Nanobody substitutions against a RelE/ParE family toxin

The most distinctive residue of this site is a phenylalanine on a target helix, surrounded by side chains from the nanobody's CDR2. The target is a type II toxin-antitoxin system RelE/ParE family toxin from Bacteroidota, possibly a single domain of it. Every structure and binding effect described here is predicted by computation, and none is measured.

Target sequence: MPVNVIYNKKFLKDLALLPSKQRIKVEKLVFQEIPAYEHLSEIKNLKKLQGYELYFRIRVGDYRIGLKIENQNLVFERILHRKDIYNLFP

Starting nanobody: QVQLVESGGGLVQAGGSLRLSCTASGYTFYIIIMAWYRQAPGKERELVAAIMTYGFKIYADSVKGRFTISRDNTKNTVSLQMDSLKPEDTAVYYCNALAGERDRSSVPDFWGQGTQVTVSS

A model of the two together, with the target as the first chain:
């Protein structure tokens, strides 16, 4: 079964702050590529956050996409610079 | 510095259509994401659809295939074509704009006043 993909408000605010080159890359990944996947294993550069059961990140250059995966829901929650993600997410 | 004005709401029978419009004015250069949210009585405001600067569109599952978001860059207008309307679509619909790509710690967002959509059975 495909997962239900959800984009929360804070994710959209983070996305709007990205420099345009990085924003285009992230948009293609999260709005086009990931929703088309049949399995979560198709997501490249996905890693679970140490110490957290349901929280993951995807590496895109110097940025990290923070997401929560719970049952059938994949929730895009944050986009943060690599230096900030472990302090601010989840 | 950005004002959003919605129009196009009203009363319609189930199965009907409405087209919402939202026109942005003021300092619109930095608008990155425009969106429609809705709020029914007693419920939280929820995302209905959003459109990105370069044309990517997203929709809530409950409206996918029935609603179409579009943007007219010459008029700074975003529209929501709502077809096959259901009583469950009854809500106040709000236009939202996110400004970005500045050296800021946060993204200002801007909201319209809302327009009522009522779908009778």
């Amino acid at each position: 079964m495909p997962v239900n993909v959800i984009y929360n408000k804070k994710f959209l605010k983070d996305l709007a702050l990205l420099p345009s080159k990085q924003r285009i890359k992230v948009e293609k990944l999260v709005f086009q590529e990931i929703p088309a996947y049949e399995h979560l294993s198709e997501i490249k550069n996905l890693k679970k956050l140490q110490g957290y059961e349901l929280y993951f990140r995807i590496r895109v250059g110097d940025y990290r996409i923070g997401l929560k995966i719970e049952n059938q829901n994949l929730v895009f929650e944050r986009i943060l610079h690599r230096k900030d993600i472990y302090n601010l997410f989840p | 510095q950005v004002q959003l004005v919605e129009s196009g709401g009203g009363l319609v029978q189930a199965g009907g259509s409405l087209r919402l419009s939202c026109t942005a004015s003021g300092y619109t250069f930095y608008i990155i994401i425009m969106a429609w949210y809705r709020q029914a009585p007693g419920k939280e405001r929820e995302l209905v659809a959003a459109i990105m600067t370069y044309g990517f569109k997203i929709y809530a599952d409950s409206v996918k295939g029935r609603f179409t978001i579009s943007r007219d860059n010459t008029k700074n207008t975003v529209s929501l074509q709502m077809d096959s309307l259901k009583p469950e679509d009854t809500a106040v619909y709000y236009c939202n704009a996110l400004a970005g790509e500045r050296d800021r710690s946060s993204v200002p967002d801007f909201w319209g006043q809302g327009t009522q959509v009522t779908v009778s059975s």

Numbering runs sequentially along each chain, without an antibody scheme. That phenylalanine is the target's Phe31, and it lies in a largely helical site with nonpolar residues such as Leu12 and Ala16 and charged ones such as Lys9, Lys13 and Glu27. Substitutions are always in the nanobody, and each variant is compared with the template, meaning the best design so far.

1. I33L, in CDR1, is predicted to bind far more weakly. The template's Ile33 rests against target Leu12, whereas the leucine variant has no reliable docked arrangement. The two side chains are equally large but branch at different carbons, so shape may matter here in this template.

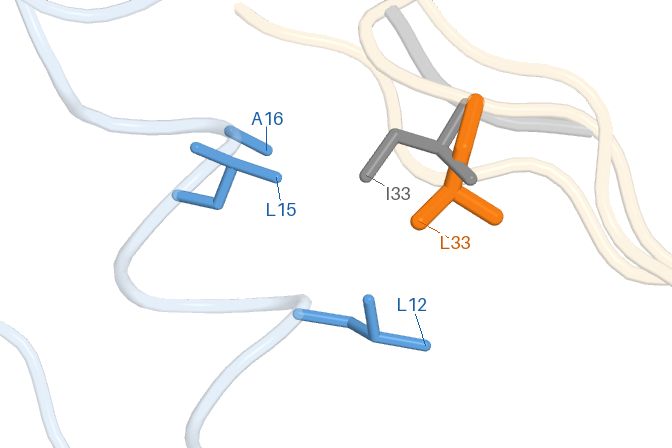
I33L overlaid on the template's pose near target Leu12, Leu15 and Ala16, with the old side chain gray, the new one orange and target residues blue. Dashes in these pictures mark polar contacts in a single prediction; the text goes by what most predictions agree on, which may be fewer bonds.

2. M52A underperforms badly in silico. Met52 of CDR2 lies against the target's Glu27 and Phe31, and with alanine the complex cannot be modelled with confidence. Methionine is flexible and pairs well with aromatic rings, and a lone methyl group probably leaves that space unfilled.

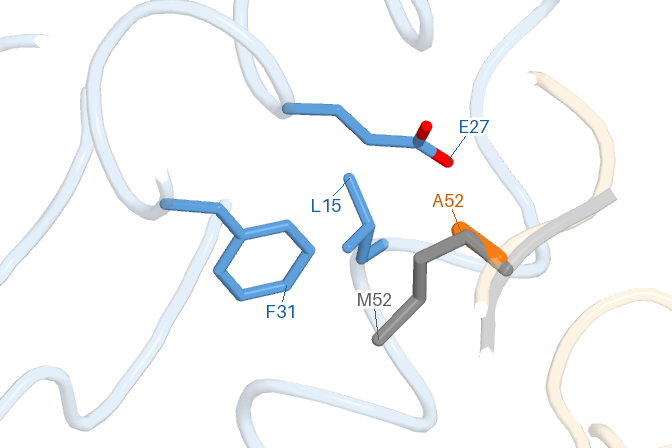
M52A with target Leu15, Glu27 and Phe31.

3. With E101P, the nanobody is expected to be a weaker binder. Glu101 in CDR3 only grazes target Leu17. Proline makes fuller contact with that leucine, but the nanobody's Val107 loses its contact with target Lys13. Proline restricts the backbone, which may cost the loop more than the new contact returns.

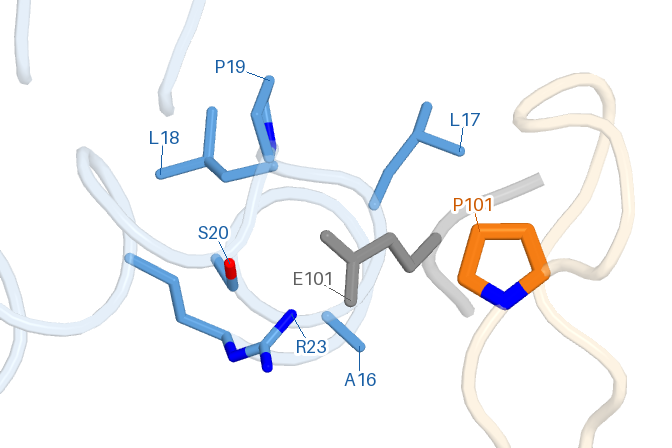
E101P beside the target stretch from Ala16 to Ser20, plus Arg23.

4. The pair I58Q and S105Y underperforms in silico. Ile58 in CDR2 touches target Tyr7 and Phe31; glutamine keeps Tyr7, gives up Phe31 and hydrogen-bonds to the backbone of target Val5. CDR3 position 105 merely brushes target Leu17 as either residue. The binder also shifts: its Tyr30 now touches and hydrogen-bonds to target Glu27 and its Ile32 reaches target Phe31, while its Met52 and Phe56 leave Glu27 and its Tyr54 leaves target Ile24. The new contacts apparently do not repay the disturbed CDR2 fit, though neither substitution can be blamed alone.

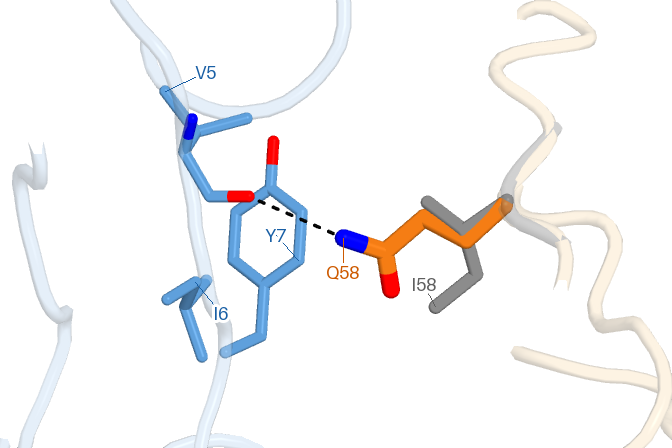
I58Q with target Val5, Ile6 and Tyr7, the old binder overlaid on the new pose.

5. Combining A99Y and V107Y in CDR3 gives much weaker predicted binding. Ala99 has no persistent target contact, while Val107 nestles against the target's Lys13, Ala16 and Leu17. The variant finds no dependable placement. A large ring could crowd the helix at 107 or distort the loop at 99, and the pairing leaves this unresolved.

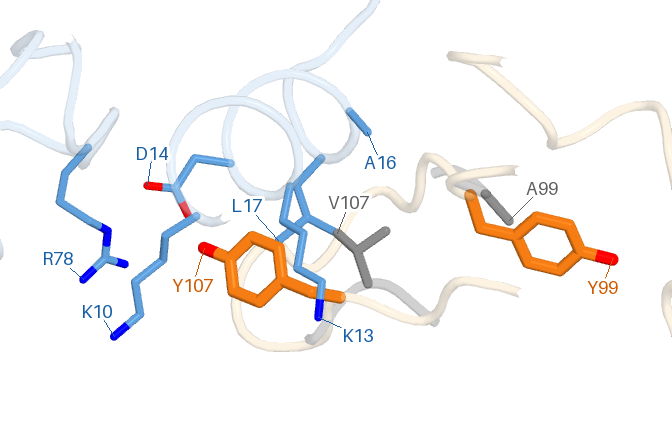
A99Y and V107Y overlaid on the template's pose, near target Lys10, Lys13, Asp14, Ala16, Leu17 and Arg78.

6. D109Q is expected to be a far weaker binder. Asp109 in CDR3 forms salt bridges with the target's Lys9 and Lys13 and also lies against Lys13. With glutamine, no trustworthy complex emerges. An amide can hydrogen-bond but cannot balance the lysines' positive charge, so losing the carboxylate is the likely cause.

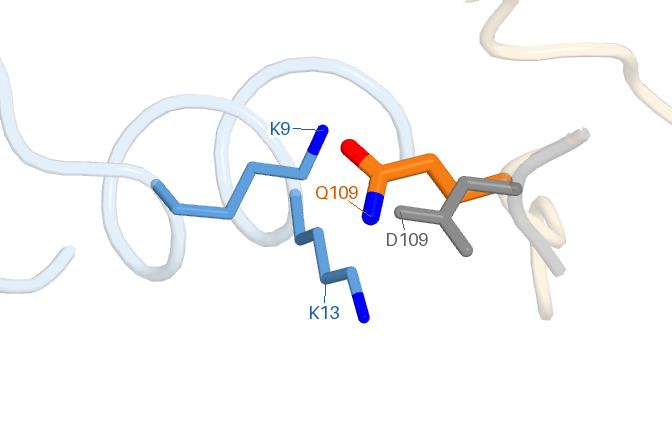
D109Q overlaid on the template's pose, with target Lys9 and Lys13.

7. I32F together with G100D performs about like the template in silico. Ile32 in CDR1 contacts target Ala16 and Arg23, but phenylalanine holds no lasting contact. CDR3 position 100 goes from skimming target Ala16 to skimming Leu17. As the binder repositions, its Met52 trades target Glu27 and Phe31 for Leu15 and Ala16, and its Tyr54 trades target Ile24 for Arg23. These exchanges seem to cancel, and the template stays.

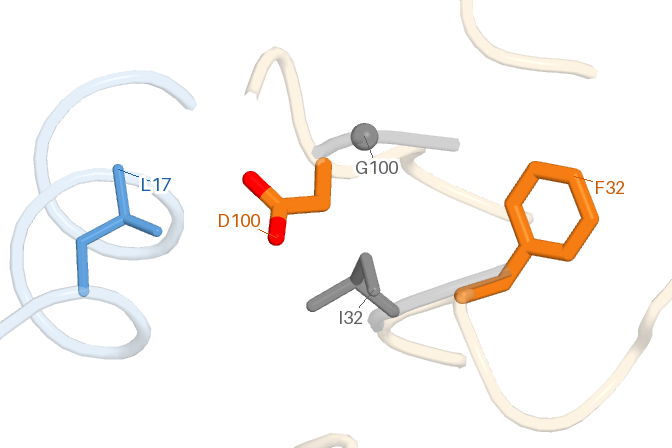
I32F and G100D with target Leu17, the old binder overlaid on the new pose.

8. For F56Y, the prediction is weaker binding. Phe56 in CDR2 spreads across the target's Glu27, Lys28, Phe31 and Gln32. Tyrosine keeps all of that and adds a hydrogen bond to Gln32, while the nanobody's Val107 again slips off target Lys13. The local contacts do not explain the decline, although a hydroxyl must shed water to bond and so need not bring a net gain.

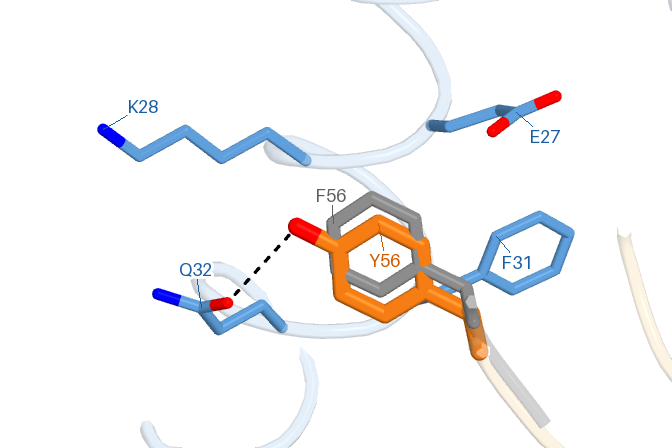
F56Y with target Glu27, Lys28, Phe31 and Gln32.

9. Y54W falls far below the template in silico. Tyr54 of CDR2 leans on target Ile24, and the tryptophan variant cannot be placed with any certainty. An indole offers more nonpolar surface, but it may be too bulky for the space beside this helix.

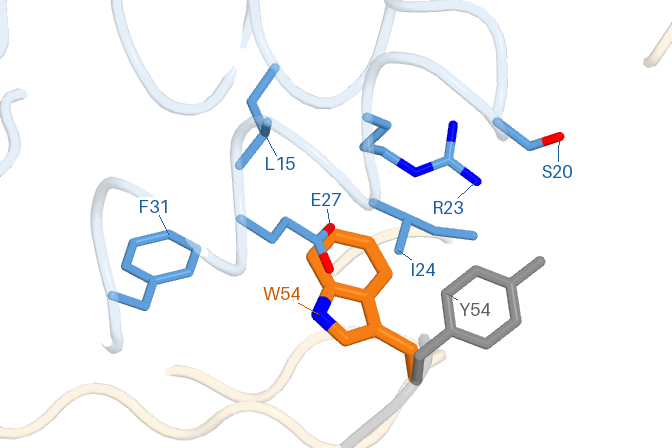
Y54W overlaid on the template's pose, near target Leu15, Ser20, Arg23, Ile24, Glu27 and Phe31.

10. S106I leaves predicted binding essentially unchanged. Serine and isoleucine at this CDR3 position both sit at the fringe of target Leu17. The extra hydrophobic bulk seems to find nothing to bury, and it is not carried forward.

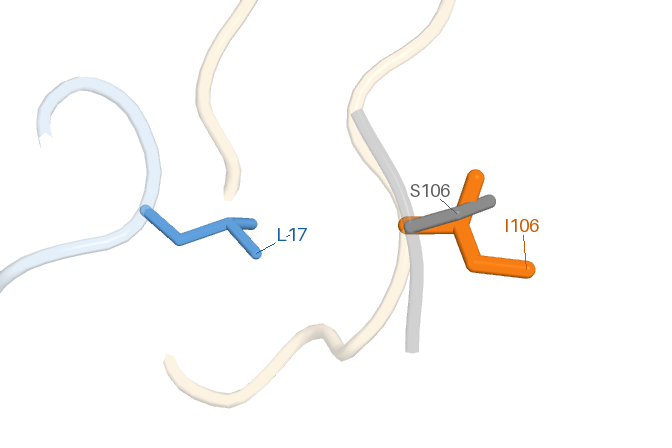
S106I beside target Leu17.

11. E101M is predicted to bind much more weakly. Glu101 has only its marginal contact with target Leu17, yet methionine leaves the docking uncertain. So slight a contact cannot account for the drop. Since proline also removes the charge and also loses, the glutamate may help the loop's conformation or complement this lysine-rich target from a distance.

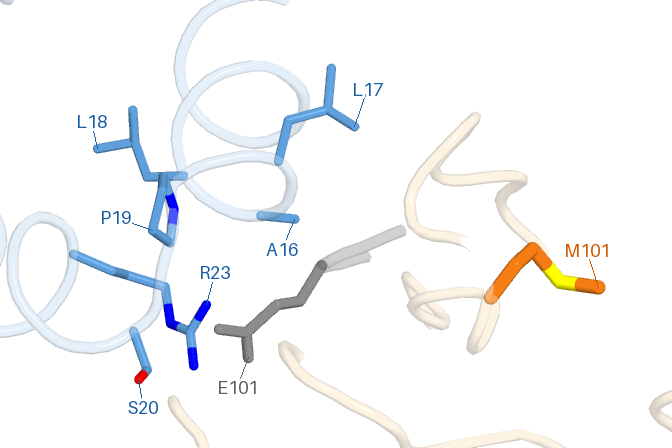
E101M overlaid on the template's pose, near target Ala16 to Ser20 and Arg23.

12. I33V underperforms by a wide margin in silico. Where the nanobody's Ile33 meets target Leu12, valine keeps the branching but is a carbon shorter, and no convincing complex results. Taken with leucine, this suggests that the present template depends on isoleucine's reach as well as its shape.

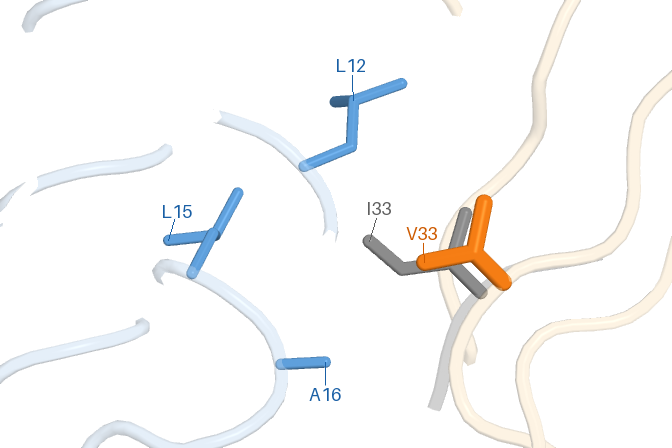
I33V with target Leu12, Leu15 and Ala16.

13. A nanobody carrying I58L and N96G is expected to be a much weaker binder. In the template, Ile58 contacts target Tyr7 and Phe31, and Asn96 of CDR3 hydrogen-bonds to target Lys9. The variant has no well-defined binding mode. Leucine alters the shape offered to the aromatic rings, while glycine removes an amide and loosens the backbone; either could be responsible.

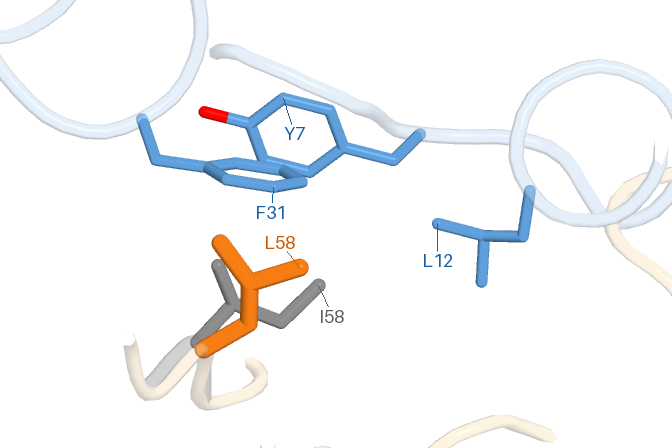
I58L overlaid on the template's pose, with target Tyr7, Leu12 and Phe31.

14. I31F with S106A outperforms the template in silico. The nanobody's position 31, in CDR1, makes no consistent target contact before or after, and position 106 still only brushes target Leu17. The contacts do not explain the gain, and an effect on loop conformation is just a guess. Binder Val107 loses target Lys13 here too, so that loss is a poor explanation for variants 3 and 8. Both substitutions enter the template, with neither individually credited.

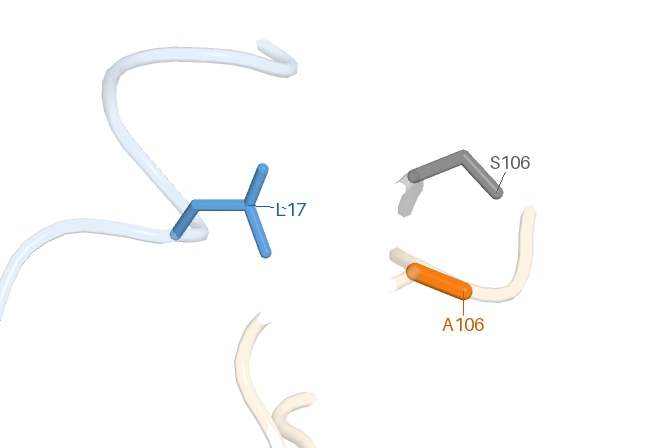
S106A beside target Leu17.

15. Y54S, made on this updated template, is predicted to bind more tightly. The tyrosine's contact with target Ile24 gives way to a hydrogen bond from serine to target Glu27. A small hydroxyl side chain suits a nearby carboxylate, and the tryptophan result also fits a position with limited room. Ser54 is carried forward.

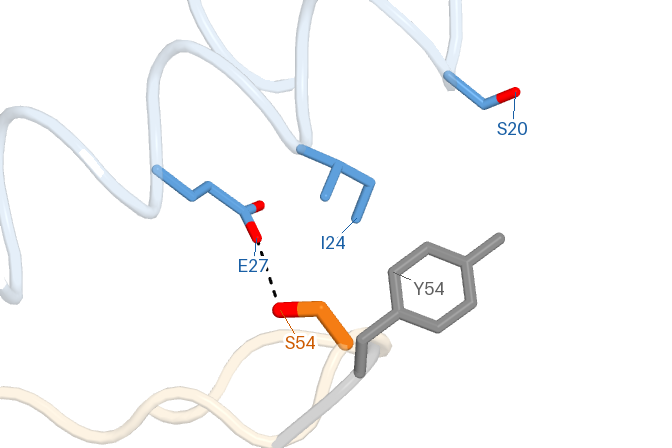
Y54S with target Ser20, Ile24 and Glu27.

16. I33V, now alongside I31F, Y54S and S106A, makes no appreciable difference in silico. Isoleucine's contact with target Leu12 thins to a graze with valine, and the template keeps Ile33. The same substitution is very costly in variant 12, so the improved template probably relies less on this contact. Tolerance for a substitution can depend on the rest of the binder.

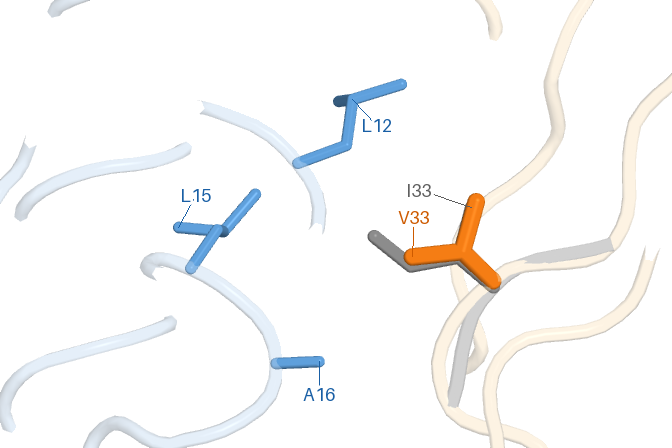
I33V with target Leu12, Leu15 and Ala16.

The best design overall is variant 15, carrying I31F, Y54S and S106A. It is expected to be a much stronger binder than the starting nanobody, although its modelled interface is only moderately confident.

Final nanobody: QVQLVESGGGLVQAGGSLRLSCTASGYTFYFIIMAWYRQAPGKERELVAAIMTSGFKIYADSVKGRFTISRDNTKNTVSLQMDSLKPEDTAVYYCNALAGERDRSAVPDFWGQGTQVTVSS

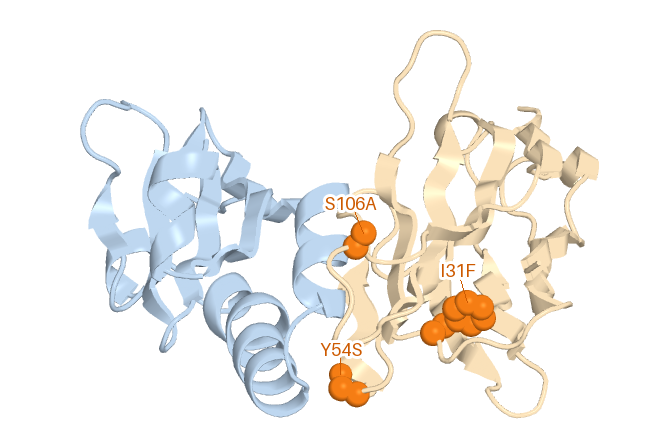
The whole final complex, with the target pale blue, the binder pale orange and side chains that differ from the start as orange spheres.

For this target, the predictions favor nonpolar CDR2 side chains around target Phe31: methionine at binder position 52, phenylalanine at 56 and, on evidence from paired substitutions only, isoleucine at 58. Position 54 does best with a small hydrogen-bond donor facing target Glu27. Target Lys9 and Lys13 call for a carboxylate at binder position 109, with the binder's Asn96 also bonding to Lys9. Compact aliphatic residues at binder positions 32, 33, 98 and 107 cover the surface around target Leu12, Ala16 and Leu17, with isoleucine the safest choice at 33. Binder Glu101 is worth keeping despite its slight contact, as is the pair Phe31 and Ala106 in the binder.

The predictions argue against tryptophan at binder position 54, alanine at 52, tyrosine at 56, loss of charge at 101 or 109, and tyrosines at 99 and 107 together. They also show that an added hydrogen bond or nonpolar contact does not by itself improve a design.